# Shaping a nanobody interface against a Nocardia DUF4254 protein

Target, a DUF4254 domain-containing protein from Nocardia: MTAWSSPGRGEDLAWPGQDGLLAAIRGQHIGPHPIAGWAHELGILHTRLLDHPAGHETRSRRARVIQAIDRWLQPRLPSPHRAARAYPETGGVLVDRIAATQVRAWWLLMTYPADDTRVHGAWDQLAVLVDAYNDLVTGLDRRTYRLPTTPTLLASA

Starting nanobody: EVQLVESGGGLVQPGGSLRLSCAASGFTFEYYSMSWVRQAPGKGLEWVATISLDGEFKDYVDSVQGRFTISRDNAKKSLYLQMNSLRAEDTAVYYCARVDMGMFFGGLDGLKRGQGTLVTVSS

Predicted structure:
């Protein structure tokens, strides 16, 4: 039984659930879905960016992970309906924002008293992003959302 | 159950080299970033190096940068540390560890790691 080293299949696994995604970002209970592996790496990269925000190689790797998520998703998304609403960011960007926010929320909890407004605010922001994730996954499955197109390699520098 | 078994330590002269190995089992190795950490006599744990799950991103503590190389073989579920130009201050028990977010915020005591392998650098 080989782990998730293979390319996706025609019967792709469902998107990771919210709890699975958040656990993967923390490095705990990572499931077989390749987005979970990439989310785990984003958690590590954002943790390093807290200590070394000018880390060029870390930022470059983060960008490549976001692109990997988007390239994996693109052929696996259901075709949107003609009237589907445009979502403002790619799936990879949303997963990245969730990872950044969870790392920041954890860092604030470990840095300030638990009743500090910055701690409460960070966890509230995470909850909003998790709700957006669930809405996006549902809307993509129901073909009522479309994601922005990832720029072609000819257009990127 | 998670198992990590380190090997390859020993006694070496300053300037020498050693290659450490870590065999992993009980979890899906290729889904985790991995680290080496070390503990010098009478000191706390120090992070040494981390490698991403696909092996394409590597990071090191400043004191070993350019001398140590972390690598992994996902097919063999193994982690490695090539240590060159060894110095007396590299003397420590070296541990293979699975990375999680708590490693950097909650301290290293709860880190899932092996029993360690002793590296002694002495003239």
């Amino acid at each position: 039984m080989t782990a998730w080293s293979s390319p996706g299949r025609g019967e792709d696994l469902a998107w990771p659930g919210q709890d699975g995604l958040l656990a993967a970002i923390r490095g705990q209970h990572i499931g077989p879905h390749p987005i979970a592996g990439w989310a785990h790496e984003l958690g590590i990269l954002h943790t390093r960016l807290l200590d070394h925000p000018a880390g060029h190689e870390t930022r470059s790797r983060r960008a490549r992970v976001i692109q990997a998520i988007d390239r994996w998703l693109q052929p696996r998304l259901p075709s949107p309906h003609r009237a589907a609403r445009a979502y403002p960011e790619t799936g990879g960007v949303l997963v990245d924002r969730i990872a950044a926010t969870q790392v920041r929320a954890w860092w604030l909890l470990m840095t300030y008293p638990a009743d500090d407004t910055r701690v409460h605010g960070a966890w509230d922001q995470l909850a909003v992003l998790v709700d957006a994730y669930n809405d996006l996954v549902t809307g993509l499955d129901r073909r009522t959302y479309r994601l922005p197109t990832t720029p072609t390699l000819l257009a990127s520098a | 159950e998670v198992q990590l078994v380190e090997s390859g330590g020993g006694l070496v002269q300053p300037g020498g080299s050693l290659r450490l190995s870590c065999a992993a089992s009980g979890f899906t190795f290729e889904y985790y970033s991995m680290s080496w950490v070390r503990q010098a006599p009478g000191k706390g744990l120090e992070w040494v190096a981390t490698i991403s799950l696909d092996g394409e991103f590597k990071d090191y503590v400043d004191s070993v940068q350019g001398r140590f190389t972390i690598s992994r073989d996902n097919a063999k579920k193994s982690l490695y540390l090539q240590m060159n130009s060894l110095r007396a201050e590299d003397t420590a028990v070296y541990y293979c560890a699975r990375v999680d977010m708590g490693m950097f915020f909650g301290g290293l005591d709860g880190l899932k790691r092996g029993q360690g392998t002793l590296v002694t650098v002495s003239s």

The site centers on the target helix that carries H40, I44, T47 and R48. Around it lie R26, the loop from G27 to H33, and further helical surfaces bearing R61, V103 and W106.

All structures here are computer models, and every binding outcome is predicted from them, not measured. Numbering runs sequentially along each chain, without an antibody scheme. Each step edits the nanobody and compares it with the template, the best design up to that point.

## CDR3 and the central helix

Would the M101Q/F105W variant be preferred over the starting template for engaging the target?

No, the template is predicted to bind better. Its M101 rests against target I25, R26, V103 and W106 and shares a backbone hydrogen bond with R26, while its F105 meets target T47, L50, W106 and W107. The variant cannot be placed reliably. A polar amide or a larger ring may suit this mostly nonpolar patch poorly, but the two effects cannot be separated.

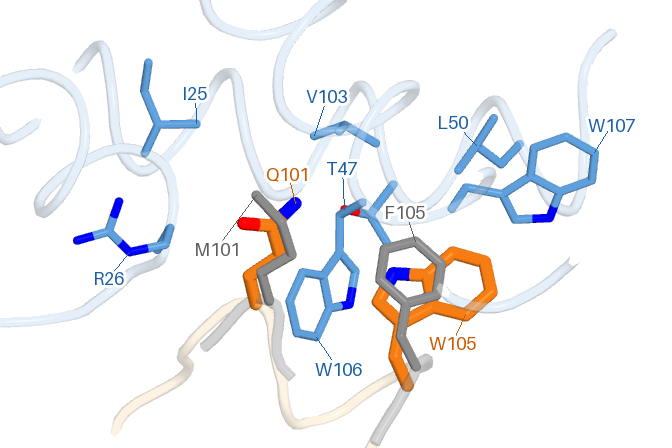
M101Q/F105W near target R26, L50, V103 and W106, with old side chains gray, new ones orange and target residues blue. These views use one predicted model apiece and draw its polar contacts as dashes; only those that persist from model to model count as bonds in the text.

Does G106A render the binder less effective at binding the target?

Yes, predicted binding is weaker. Binder G106 has no consistent target contact, and the variant has no dependable pose, so contacts do not explain the result. CDR3 may need a backbone shape that glycine adopts more easily.

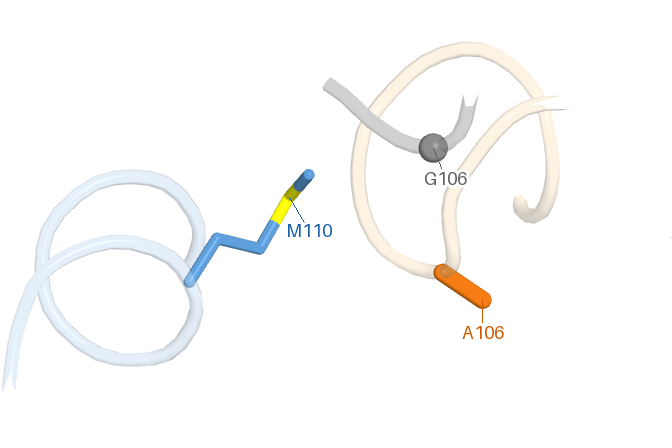
G106A near target M110.

If we swap in V99T, does the binder hold onto the target any differently?

Yes, it is predicted to hold on far better, and it becomes the template. Both side chains lie against target I44. Elsewhere, binder W47 gains contact with target R48, and binder D54 no longer sits close to the like-charged target E41, although binder Y31 loses a hydrogen bond to target P32. Threonine keeps valine's branched shape while adding a hydroxyl, which may better suit a partly polar environment.

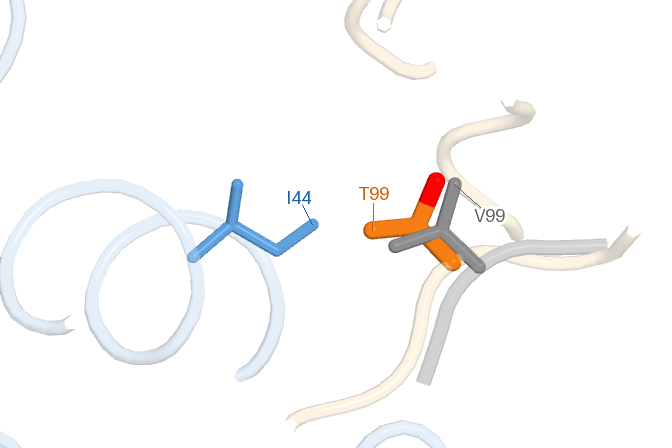
V99T beside target I44.

## Across the three binding loops

Would Y32H/T99V be preferred over the template?

No, the template is expected to bind far better. Its Y32 touches target I30 and hydrogen-bonds to that residue's backbone, and its T99 meets target I44. The variant finds no trustworthy placement. Undoing V99T probably contributes, which leaves the histidine's own effect unknown.

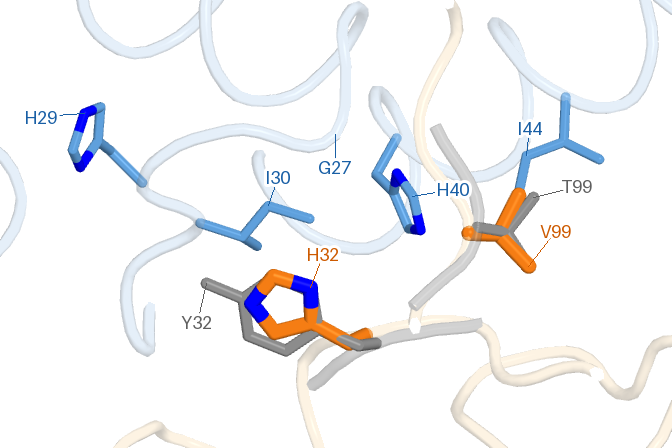
Y32H/T99V with target I30, H40 and I44.

Does D59Y make the binder less effective?

Yes, far less effective in the prediction. D59, in CDR2, forms a salt bridge with target R48. Tyrosine instead lies against target I44, L45 and R48, and other contacts shift: binder Y60 gains a backbone hydrogen bond to R48, while binder F57 leaves target L45 and T58. The new contacts apparently cannot make up for the lost charge pair and disturbed packing.

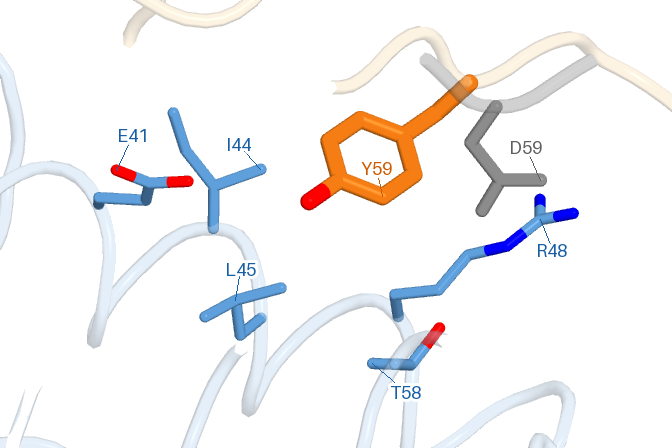
D59Y with target I44, L45 and R48.

With S33R swapped in, does the binder's hold change?

Yes, its predicted hold is much weaker. S33, in CDR1, sits against target H40 and hydrogen-bonds to it through its own backbone. The arginine variant has no reliable pose, plausibly because so long a side chain lacks room against the helix.

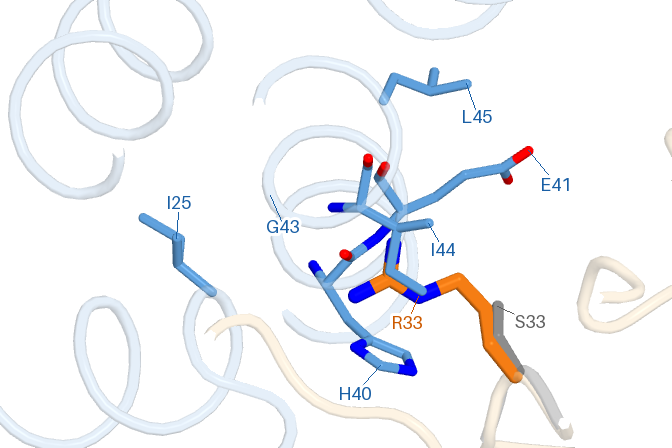
S33R laid onto the template's pose, near target H40, E41 and I44.

Would Y31W be favored over the template for engaging the target?

No, predicted binding is about the same, and the template keeps Y31. This tyrosine covers target G31 and P32, and tryptophan additionally reaches target M1 and I30. Either ring seems adequate against this loop, and the extra contact brings no evident benefit.

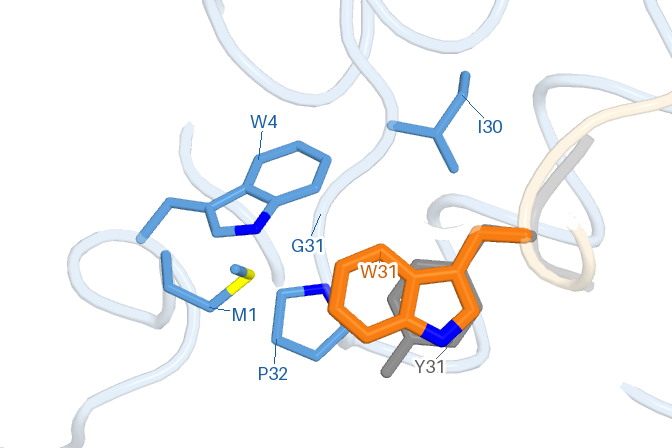
Y31W with target M1, I30, G31 and P32.

Does F104Q leave the binder less effective?

Yes, computed binding is far weaker. F104, in CDR3, lies across target T47 and R48. Glutamine retains only T47, and binder W47 also loses its contact with R48. The flat ring probably supports packing around the arginine in a way that a flexible amide cannot.

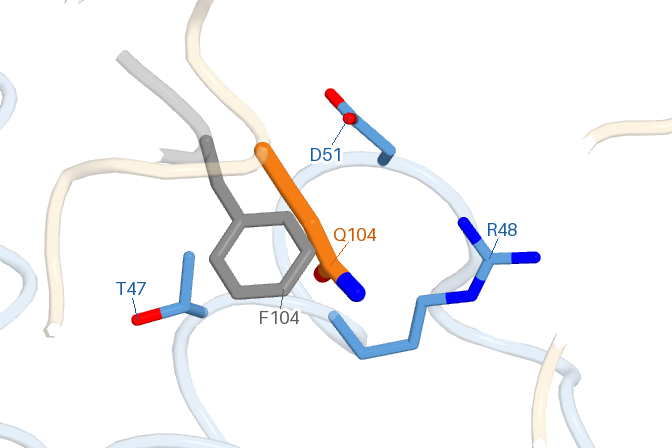
F104Q with target T47, R48 and D51.

If we introduce M101N, does the binder hold on any differently?

Yes, it is predicted to lose much of its hold. Binder M101 pairs its backbone with target R26 and reaches target V103 and W106, whereas the variant cannot be positioned with confidence. Asparagine is likely too short and polar for that patch.

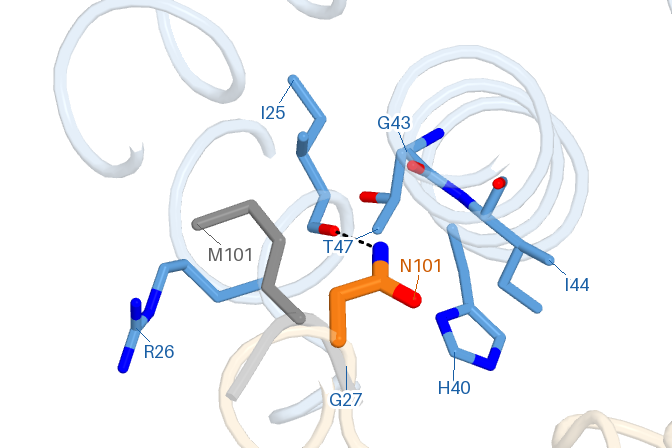
M101N near target I25, R26, G43 and T47.

Would Y32T be preferred over the template?

Yes, it is predicted to bind better, and the edit is carried forward. Threonine still touches target I30 but gives up tyrosine's hydrogen bond. Binder T28 now meets target P32, and binder Y31 trades target G31 for H33 and P34. The smaller residue may let CDR1 settle more comfortably along the target loop.

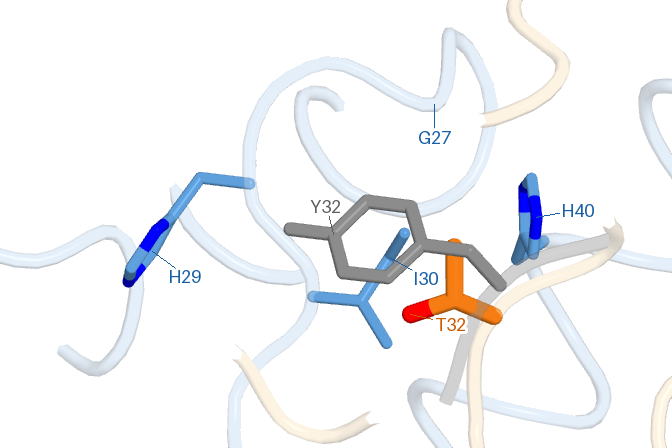
Y32T with target H29, I30 and H40.

## The CDR3 stretch facing target R26 and H40

Does T99V/M101A render the binder less effective?

Yes, modelled binding is far weaker. Binder V99 still meets target I44 and makes a backbone hydrogen bond to target H40. Binder A101 keeps its contact and backbone bond with target R26 but falls short of target V103 and W106. Losing either the hydroxyl or the long nonpolar side chain could matter, and this step does not separate them.

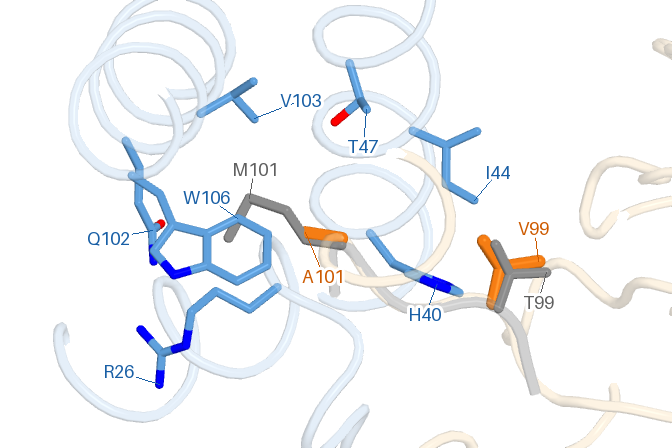
T99V/M101A with target R26, H40, I44, V103 and W106.

If we swap in R98V/D100V, does the hold on the target change?

Yes, the predicted hold improves, and both edits join the template. Binder R98 only grazes target Q28, while binder D100 rests on target G27. The valines make glancing contacts, V98 with target G27, I30 and H40, and V100 with target R26, G27 and Q28. Binder F104 also gains target I44. These contacts explain little, though replacing the two charged residues together may help CDR3 seat itself.

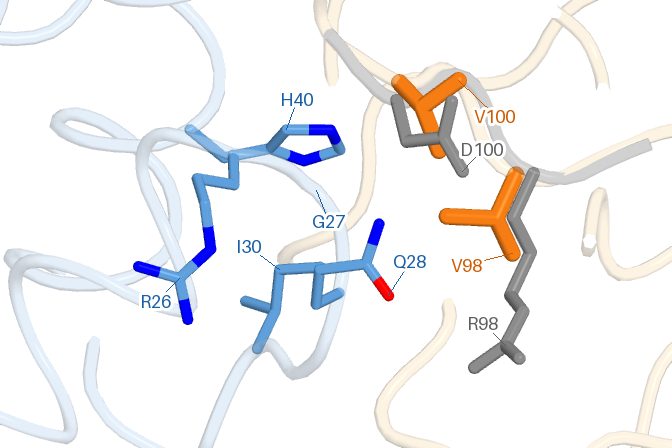
R98V/D100V with target R26, G27, Q28, I30 and H40.

## CDR1 and CDR3 around the target loop

Would T32D be preferred over the template for engaging the target?

No, the template is predicted to bind far better. Its T32 only brushes target I30 and H40, yet the aspartate variant has no dependable pose. Lost contacts hardly account for that, but a charge partly shielded from water beside I30 could be costly.

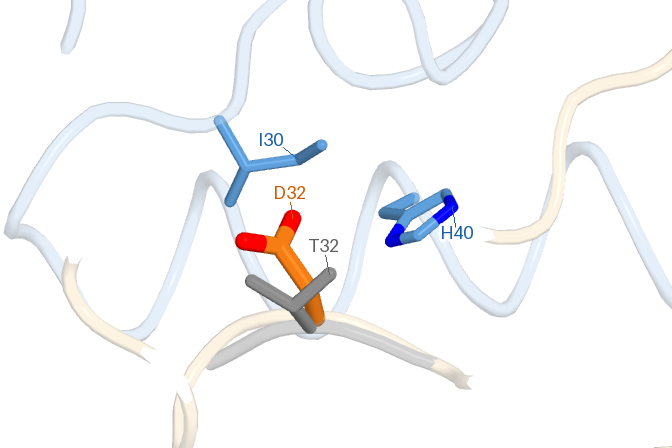
T32D laid onto the template's pose, beside target I30 and H40.

Does S33T make the binder less effective?

Yes, it is expected to bind less well. Threonine touches target H40, but the backbone hydrogen bond that serine makes to it disappears, as does the contact between binder T28 and target P32. The added methyl group may nudge CDR1 out of position.

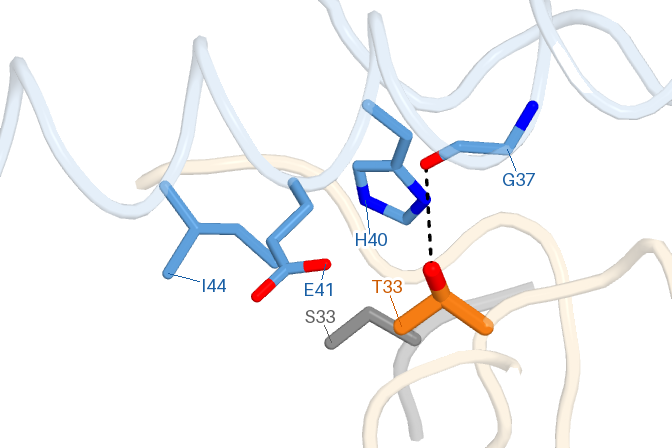
S33T with target G37, H40, E41 and I44.

With T28D/T99V in place, does the binder hold on any differently?

Yes, its computed hold is far weaker. In the template, T28 rests on target P32, and T99 meets target I44 while its backbone hydrogen-bonds to target H40. The variant's placement is uncertain. The result fits the earlier preference for threonine at binder position 99, so it says little about T28D alone.

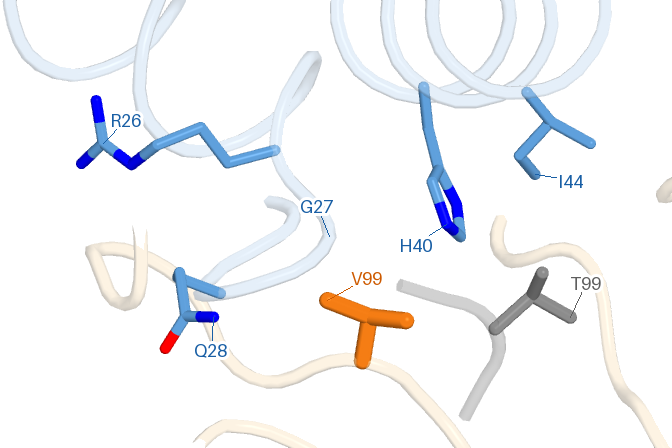
T99V, with the variant laid onto the template's pose, near target R26, H40 and I44.

Would Y31T/T32E be favored over the template?

No, predicted binding strongly favors the template. Its Y31 spreads over target P32, H33 and P34, and its T32 lightly touches target I30 and H40. No reliable pose emerges for the variant. Removing the ring may cost packing, and glutamate may share aspartate's difficulty, but neither edit is isolated.

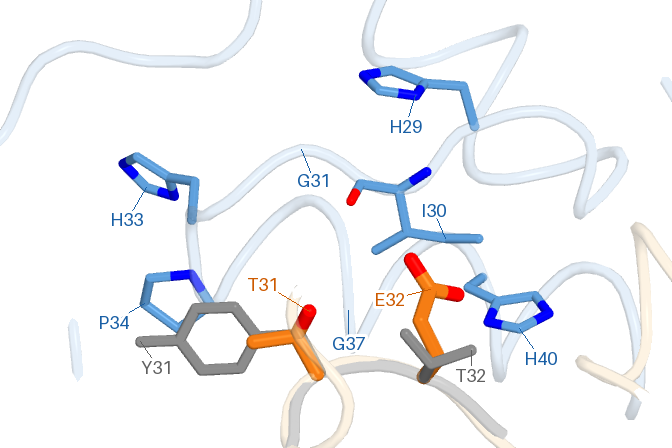
Y31T/T32E laid onto the template's pose, near target I30, H33, P34 and H40.

Does M101G render the binder less effective at binding the target?

Yes, it is predicted to be far less effective. Glycine preserves the backbone hydrogen bond with target R26 but loses methionine's packing against target R26, V103 and W106. Binder F104 also loses target I44 and R48, and binder F105 loses target T47. The methionine side chain thus appears both to fill its own patch and to steady the nearby rings.

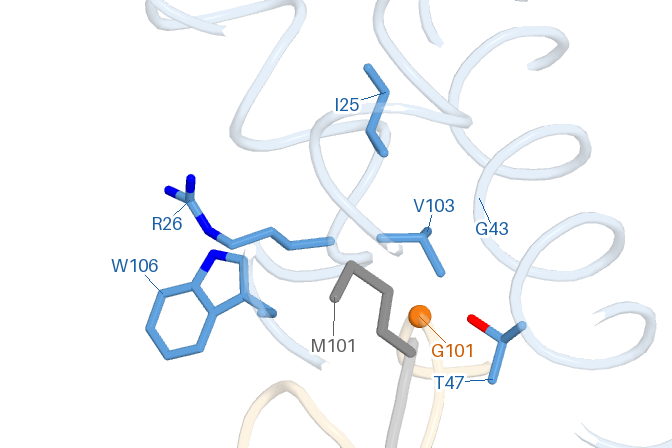
M101G with target R26, T47, V103 and W106.

## The whole interface

The best design overall carries Y32T/R98V/V99T/D100V and is predicted to bind far better than the start, with a confidently modelled interface.

Its sequence: EVQLVESGGGLVQPGGSLRLSCAASGFTFEYTSMSWVRQAPGKGLEWVATISLDGEFKDYVDSVQGRFTISRDNAKKSLYLQMNSLRAEDTAVYYCAVTVMGMFFGGLDGLKRGQGTLVTVSS

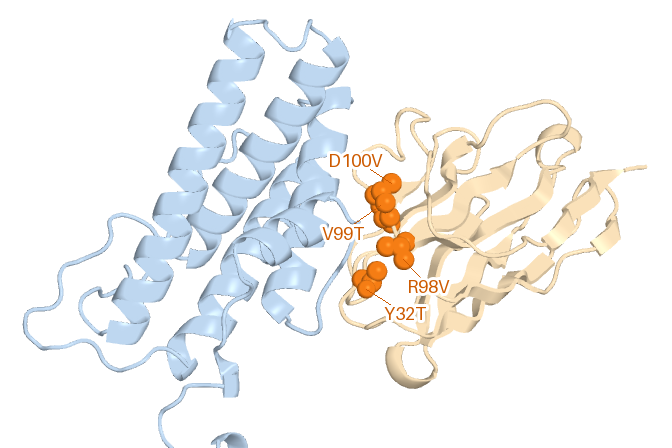
The final complex, with the target pale blue, the binder pale orange and side chains that differ from the start as orange spheres.

In CDR3, the predictions favor threonine at position 99 against target I44, a long nonpolar methionine at 101 reaching target V103 and W106, and an aromatic ring at 104 across target I44, T47 and R48. They also favor valines at 98 and 100, tested only as a pair, and glycine at 106. Binder F105 covers target L50 and W106, although it is never edited alone.

In CDR1, they favor an aromatic residue at 31 over the loop around target P32, a small neutral threonine at 32, and serine at 33 beside target H40. In CDR2, they favor aspartate at 59 paired with target R48. Binder D54 and F57 engage target R61, but no alternatives are tested.

The predictions argue against shorter or polar replacements at binder position 101, valine at 99, glutamine at 104, a negative charge at 32, extra bulk at 33, and trading the salt bridge at 59 for aromatic packing.